Scientist: The target is a DUF5678 domain-containing protein from Bacteria candidate phyla.

Target sequence: MNQREDTDIYQNVNIHHIASEGRKIYDRIKEKYIAEKGKFLAIDIESSDVFLGDSNSEAVEVAKNKYPDHVFYVVRIGYSAAERLASMAL

Starting minibinder: MRIVERREGDTDFVEVRDGRNRLLLQLQLDRRRRRVVLVVGPPTDPGFDASLDALQQAYNDYVRRLLQ

Co-folded model of the target and the binder:
Amino acid sequence: MNQREDTDIYQNVNIHHIASEGRKIYDRIKEKYIAEKGKFLAIDIESSDVFLGDSNSEAVEVAKNKYPDHVFYVVRIGYSAAERLASMAL
Amino acid sequence: MRIVERREGDTDFVEVRDGRNRLLLQLQLDRRRRRVVLVVGPPTDPGFDASLDALQQAYNDYVRRLLQ
């Protein structure tokens, strides 16, 4: 492993960029996923690929099989902010 | 808004919550695999940028403490 990885472990992560691009991708495709309301979608903003899962961890696990070093934008399908809060607080 | 930091196994969480302790945004950090997961719901436009700013600052601060 490269020694730079100790200082790069947490990489500079631009959360605004990830969320902005991920939201654009989700808005384009969300109508395809109406039947999957309540599931999670991991979005890779570099490829525009999306990965479905029953939890955020499952969605990301599927996504990292293809893109092991990418950071993903994860949404819960079909939920507004208020609905998301109730559902995620379980 | 409030920031919550917690650790479960090899995963660190940095969260933005509202005044009722409801989750607005969550970032997951896999310390073993050096992977960040950003968990975001589709919010209304008002307050979304402020919540992202808060998460960005909390993440930067958390990482700075880890590297001390």

All structures and binding outcomes here are computed predictions, not measurements.

Is the V36I/P43R candidate predicted to bind more strongly than the starting design?

Colleague: Yes, stronger, so it becomes the template. On binder strand 4, Val36 packs against target Val71. The larger Ile36 also reaches target Val13 and forms a backbone hydrogen bond with Phe72. In the binder's loop, Pro43 grazes target Ala81, while Arg43 finds no lasting partner. The pose shifts, adding packing against target Phe72 and Ala19. Better hydrophobic filling may explain the gain, but neither change is tested alone.

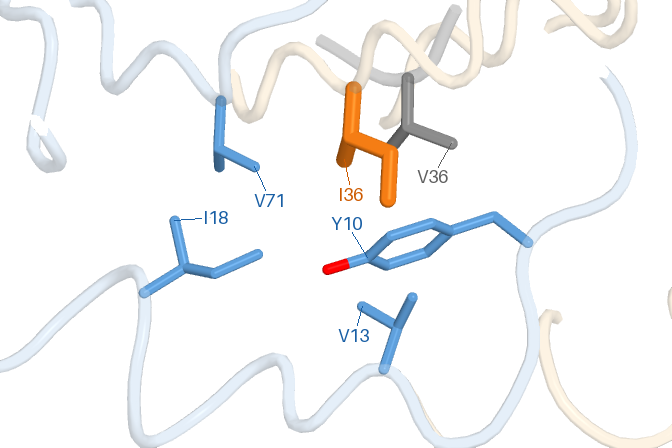
V36I with target Tyr10, Val13, Ile18 and Val71, showing the old side chain in gray, the new in orange and target residues in blue. Each close-up shows one of several predicted models, with close polar atoms joined by dashes; the discussion ignores those that don't recur across predictions.

Scientist: How would you describe the impact of P42A on binding?

Colleague: Positive, the prediction says, and it is carried forward. The binder's loop residue Pro42 rests on target Tyr79, whereas Ala42 holds no steady contact. Losing a contact doesn't explain a gain, though removing proline's rigid ring might let the loop settle better.

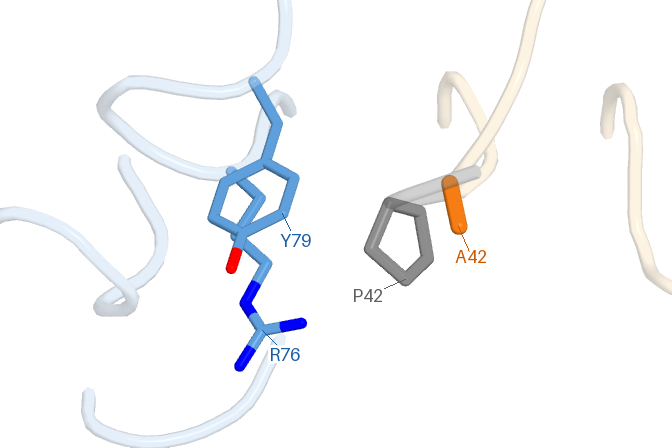
P42A with target Arg76 and Tyr79.

Scientist: What would you expect L52E to do to binding strength, if anything?

Colleague: Probably nothing, so the template stays. On the binder's helix, Leu52 packs against target His16 and Ala19. Glu52 keeps the Ala19 contact, hydrogen-bonds to His16 and forms a salt bridge with Arg23. The polar gains may just offset the lost hydrophobic surface.

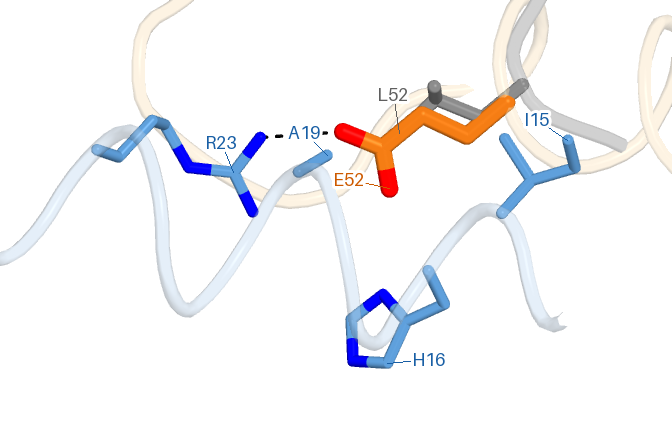
L52E with target Ile15, His16, Ala19 and Arg23.

Scientist: Is D18T/R35S/L52E a stronger binder than the template?

Colleague: Yes, it is predicted to be stronger, and all three changes are kept. On binder strand 4, Ser35 gives up arginine's hydrogen bond to the target's Pro68 backbone, but still packs on Lys64 and Phe72 and removes a positive charge beside Lys64. That lysine now pairs with binder Asp30, while binder Arg33 pairs with target Glu61. Binder Glu52 behaves as before, and loop position 18 makes no steady contact either way. Since L52E alone is neutral, reduced repulsion is a plausible cause, though R35S isn't isolated.

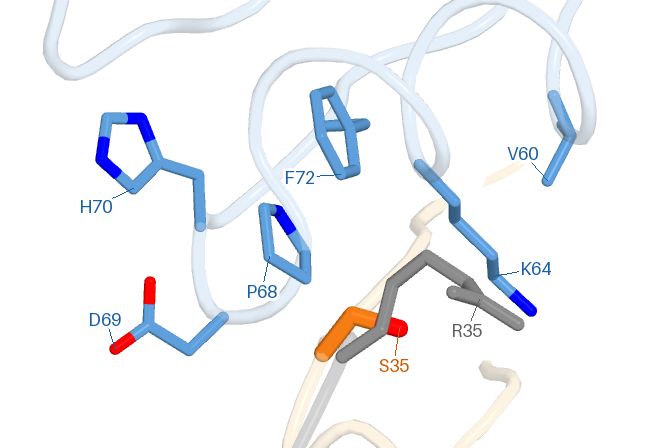
R35S with target Val60, Lys64, Pro68, Asp69, His70 and Phe72.

Scientist: How would you describe the impact of V37T/L38M?

Colleague: Negligible in the prediction, so the template stands. Both sit on binder strand 4. The more polar Thr37 retains valine's contact with target Phe72 but loses Val60. Met38 reproduces leucine's packing on target Ile15, Ile18, Ala19 and Tyr73, and its backbone bonds to Phe72 and Val74. Flexible, hydrophobic methionine seems to fit the same space.

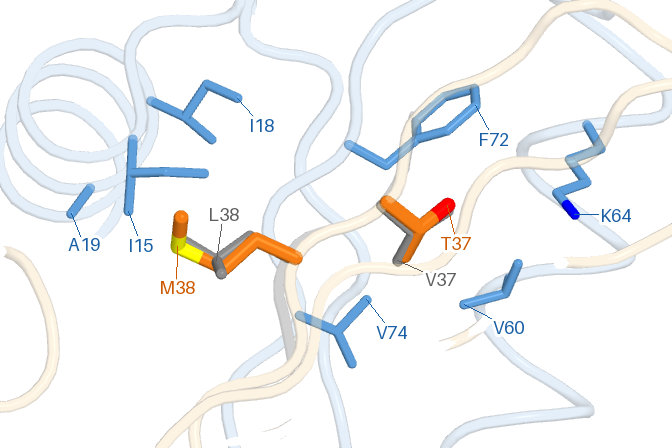
V37T/L38M with target Ile15, Ile18, Ala19, Val60, Lys64, Phe72 and Val74.

Scientist: What would you expect from P46E?

Colleague: Probably no change in binding, and it isn't adopted. Neither proline nor glutamate at this binder loop position engages the target steadily. Binder Arg43 loses its contact with target Ser80, apparently at little cost.

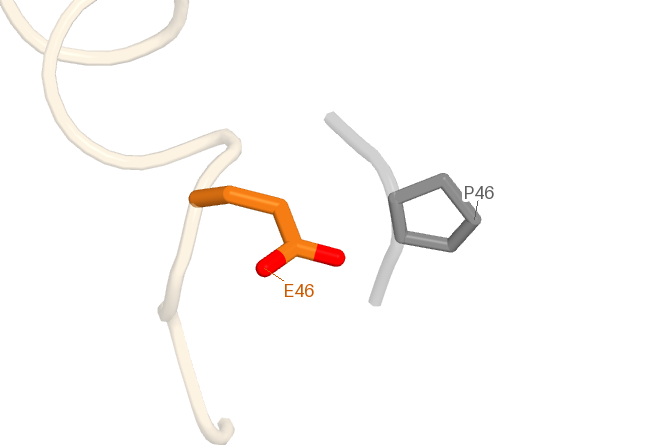
P46E, with the old binder laid onto the new pose and no target residue close enough to draw.

Scientist: Does V63I make a stronger binder than the template?

Colleague: No, the two are predicted to be equivalent, so valine stays. Both side chains pack against target Tyr10 from the binder's helix, and isoleucine's extra carbon finds no new partner.

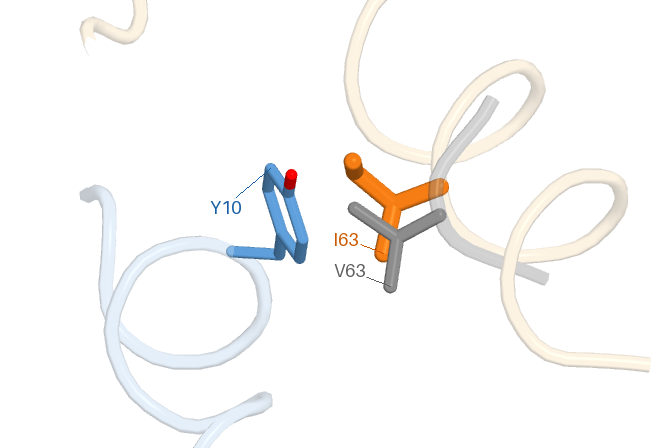
V63I with target Tyr10.

Scientist: How would you describe the impact of L38I/L55Y?

Colleague: Strongly negative in the model, so it is dropped. On binder strand 4, Ile38 keeps target Ile15 and Ile18 and gains Val71, but loses Ala19, Tyr73 and the backbone bond to Phe72. On the binder's helix, Tyr55 adds target His16 to leucine's Ile15 contact, and the pose shifts. Isoleucine's branching next to the backbone, tyrosine's bulk, or both may spoil the fit around target Ile15.

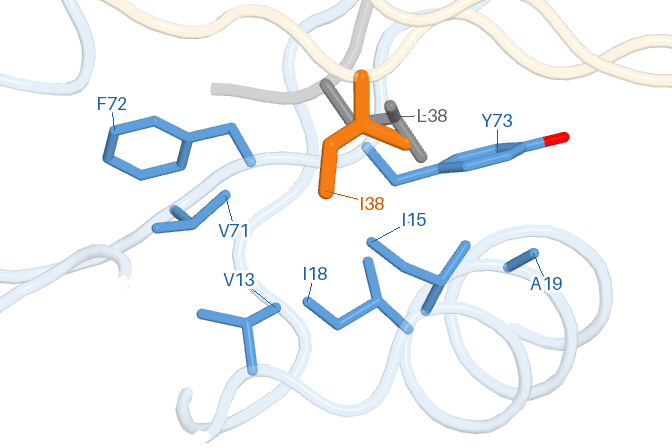
L38I with target Val13, Ile15, Ile18, Ala19, Val71, Phe72 and Tyr73.

Scientist: What would you expect L27A to do, if anything?

Colleague: Probably nothing to binding, and the template is unchanged. On binder strand 3, Leu27 packs against target Val13 and Ile15, which alanine no longer reaches. Other binder residues also cover both, which may make this leucine dispensable.

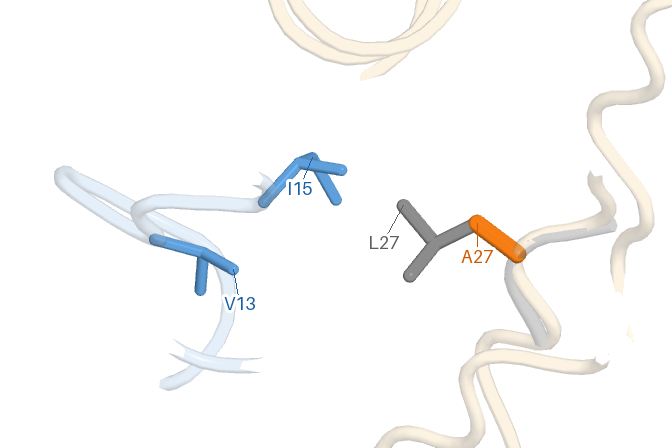
L27A with target Val13 and Ile15.

Scientist: Is R34I/S35D/R43F a stronger binder than the template?

Colleague: No, it is predicted to be far weaker and is set aside. On the template's strand 4, Arg34 brushes an acidic stretch including target Glu5, Asp8 and Asp69, and Ser35 packs on Lys64 and Phe72. The binder's loop residue Arg43 touches target Ser80. The candidate has no reliable pose, so its contacts can't be read. Removing arginines and adding aspartate may be unfavorable near those acidic residues, but no single change can be blamed.

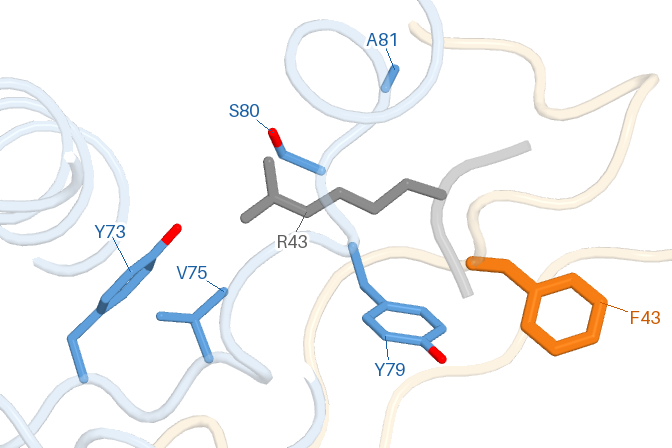
R43F, laid onto the earlier design's pose, with target Tyr73, Val75, Tyr79, Ser80 and Ala81.

Scientist: How would you describe the impact of G47E?

Colleague: Positive, according to the prediction, and this candidate becomes the template. Neither residue at this binder loop position makes a steady target contact, so the contacts offer no explanation. Replacing flexible glycine might steady the loop.

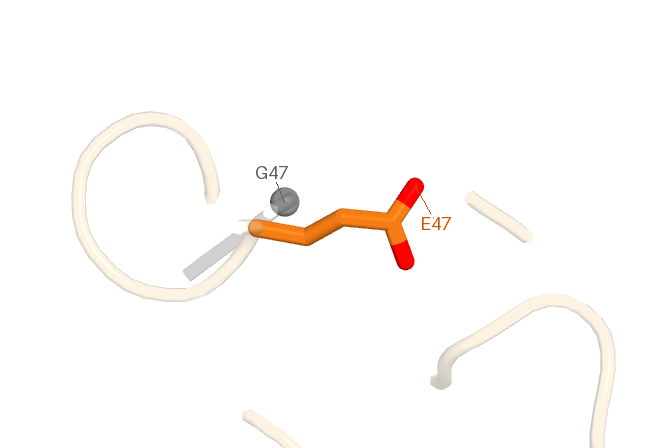
G47E, with no target residue close enough to draw.

Scientist: What would you expect L67N to do to binding?

Colleague: Probably nothing, so leucine remains. Near the end of the binder's helix, Leu67 packs against target Thr7. Polar Asn67 loses that contact, while binder Tyr59 gains a hydrogen bond to the target's Val13 backbone. The Thr7 contact looks peripheral.

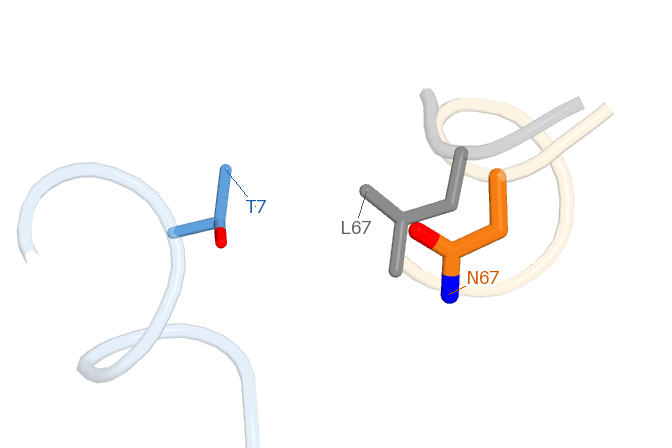
L67N with target Thr7.

Scientist: Does I36N/V37I/E52A bind more strongly than the template?

Colleague: No, it is predicted to be much weaker, with no dependable pose, and is discarded. On the template's strand 4, Ile36 packs on target Val13 and Val71 and pairs its backbone with His70 and Phe72, while Val37 packs on Val60 and Phe72. Polar asparagine seems ill suited to Ile36's hydrophobic site. But Ile37 also adds bulk, and Ala52 on the binder's helix cannot make glutamate's bonds to target His16 and Arg23, so the cause is unresolved.

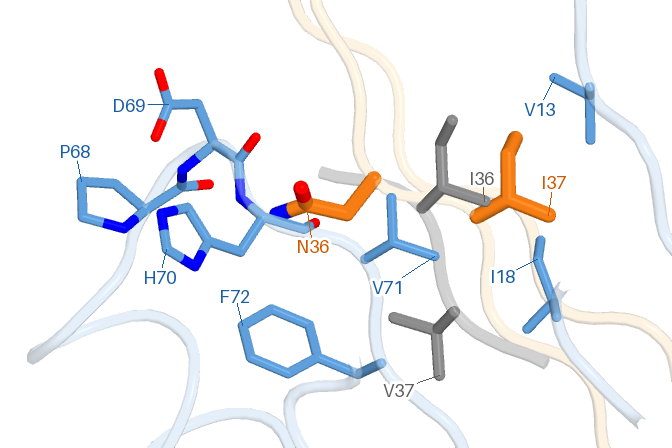
I36N/V37I, laid onto the earlier design's pose, with target Val13, Ile18, Pro68, Asp69, His70, Val71 and Phe72.

Scientist: How would you describe the impact of T11I/L24V?

Colleague: Negative in the prediction, so the template holds. Thr11 on binder strand 2 and Leu24 on strand 3 have no steady target contacts, and of their replacements only Ile11 grazes target Lys64. Elsewhere, contacts appear with target Asn65 and Asp69, while packing on Val75 and Ala19 is lost. Any effect is probably indirect, perhaps through the binder's own sheet.

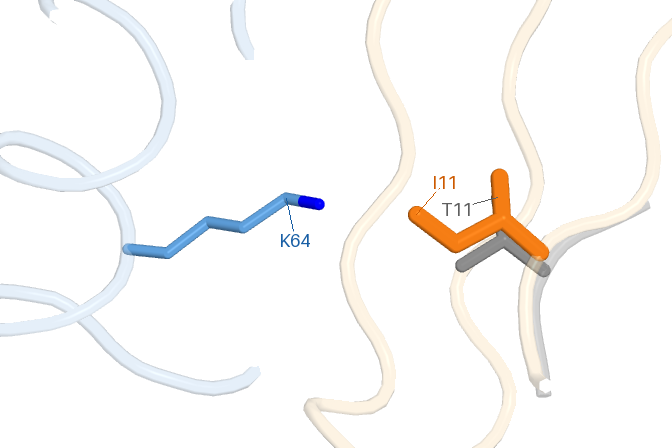
T11I with target Lys64.

Scientist: What would you expect from Y59L?

Colleague: Probably no difference in binding, and it isn't kept. From the binder's helix, Tyr59 packs on target Tyr10 and Val13 and hydrogen-bonds to the Tyr10 backbone. Leu59 retains only Val13, which suggests that a smaller hydrophobic side chain suffices here.

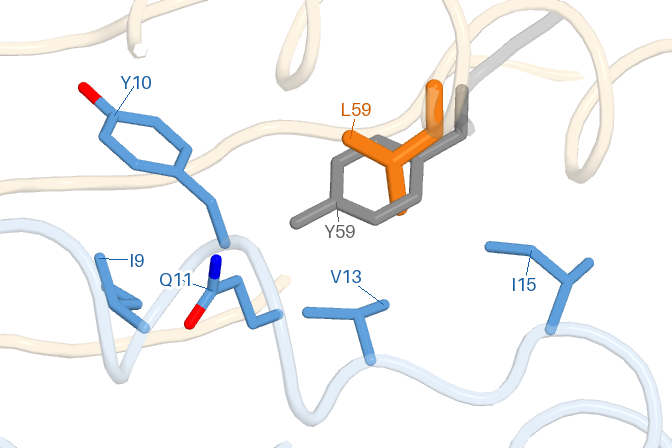
Y59L with target Ile9, Tyr10, Gln11, Val13 and Ile15.

Scientist: Is L38G/L67K a stronger binder than the template?

Colleague: No, it is predicted to be far weaker, and the template stays. Without a side chain, Gly38 on binder strand 4 loses the packing on target Ile15, Ile18, Ala19 and Tyr73. The backbone bonds to Phe72 and Val74 go too, and the pose shifts. Lys67 on the binder's helix loses target Thr7, but L67N does so harmlessly. That points to glycine as the likelier cause, although it isn't tested alone.

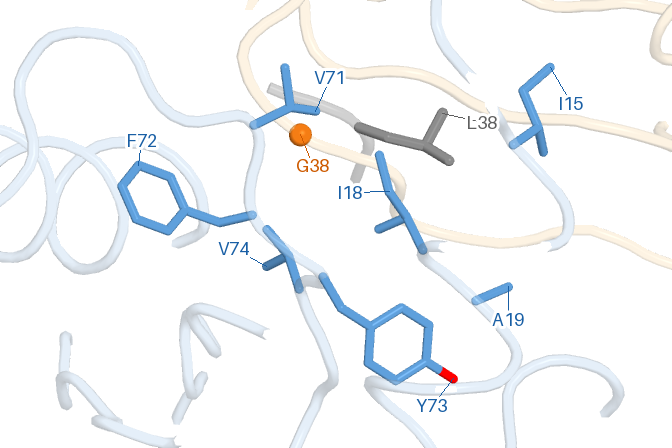
L38G with target Ile15, Ile18, Ala19, Val71, Phe72, Tyr73 and Val74.

Scientist: How would you describe the impact of L29I/R33W/E52R?

Colleague: Strongly negative in the prediction, so it isn't adopted. On binder strand 3, Ile29 packs on target Tyr10 as leucine does. In the binder's loop, Trp33 loses arginine's salt bridge to target Glu61 and its packing on Lys64, and only skims Pro68 and Asp69. On the binder's helix, Arg52 touches target His16 but loses Ala19 and the bridge to Arg23, which now shares its charge. Poorer charge matching is a plausible cause, though the changes can't be separated.

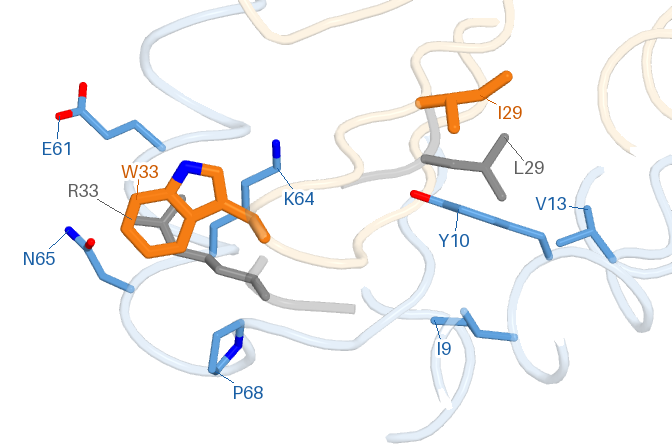
L29I/R33W with target Ile9, Tyr10, Val13, Glu61, Lys64, Asn65 and Pro68.

Scientist: Which design comes out best overall?

Colleague: The one carrying D18T/R35S/V36I/P42A/P43R/G47E/L52E. It has a confidently modelled interface and is predicted to bind far better than the start.

Its sequence: MRIVERREGDTDFVEVRTGRNRLLLQLQLDRRRRSIVLVVGARTDPEFDASEDALQQAYNDYVRRLLQ

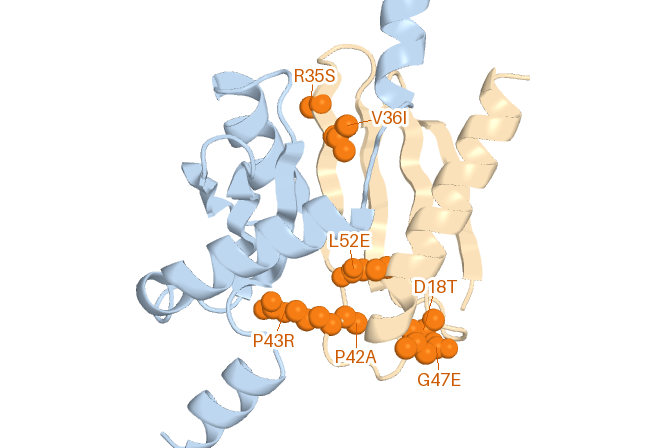
The whole final complex, with the target pale blue, the binder pale orange and side chains that differ from the start as orange spheres.

Scientist: What does this target want from a binder?

Colleague: The predictions favor a strand that pairs its backbone with target His70, Phe72 and Val74 and supplies hydrophobic side chains. That means isoleucine at binder position 36, leucine or perhaps methionine at 38, and valine at 40, with valine or threonine at 37. The binder's helix helps cover target Tyr10, Val13 and Ile15 through Leu55, Gln56, Tyr59 and Val63, and tolerates other hydrophobic residues at 59 and 63.

Around that core, they favor matched charges: binder Asp30 with target Lys64, Arg33 with Glu61, Arg43 with Glu83, and a small neutral residue at binder position 35. Binder position 52 takes glutamate or leucine. Alanine at 42 and glutamate at 47 help in the binder's loop without steady contacts, while positions 27, 46 and 67 each tolerate a change.

The binder features to avoid are glycine or isoleucine at 38, asparagine at 36, tyrosine at 55, arginine at 52 and loss of the arginines at 33, 34 or 43. Each appears only among combined changes, so these are suspects in the predicted losses rather than proven causes.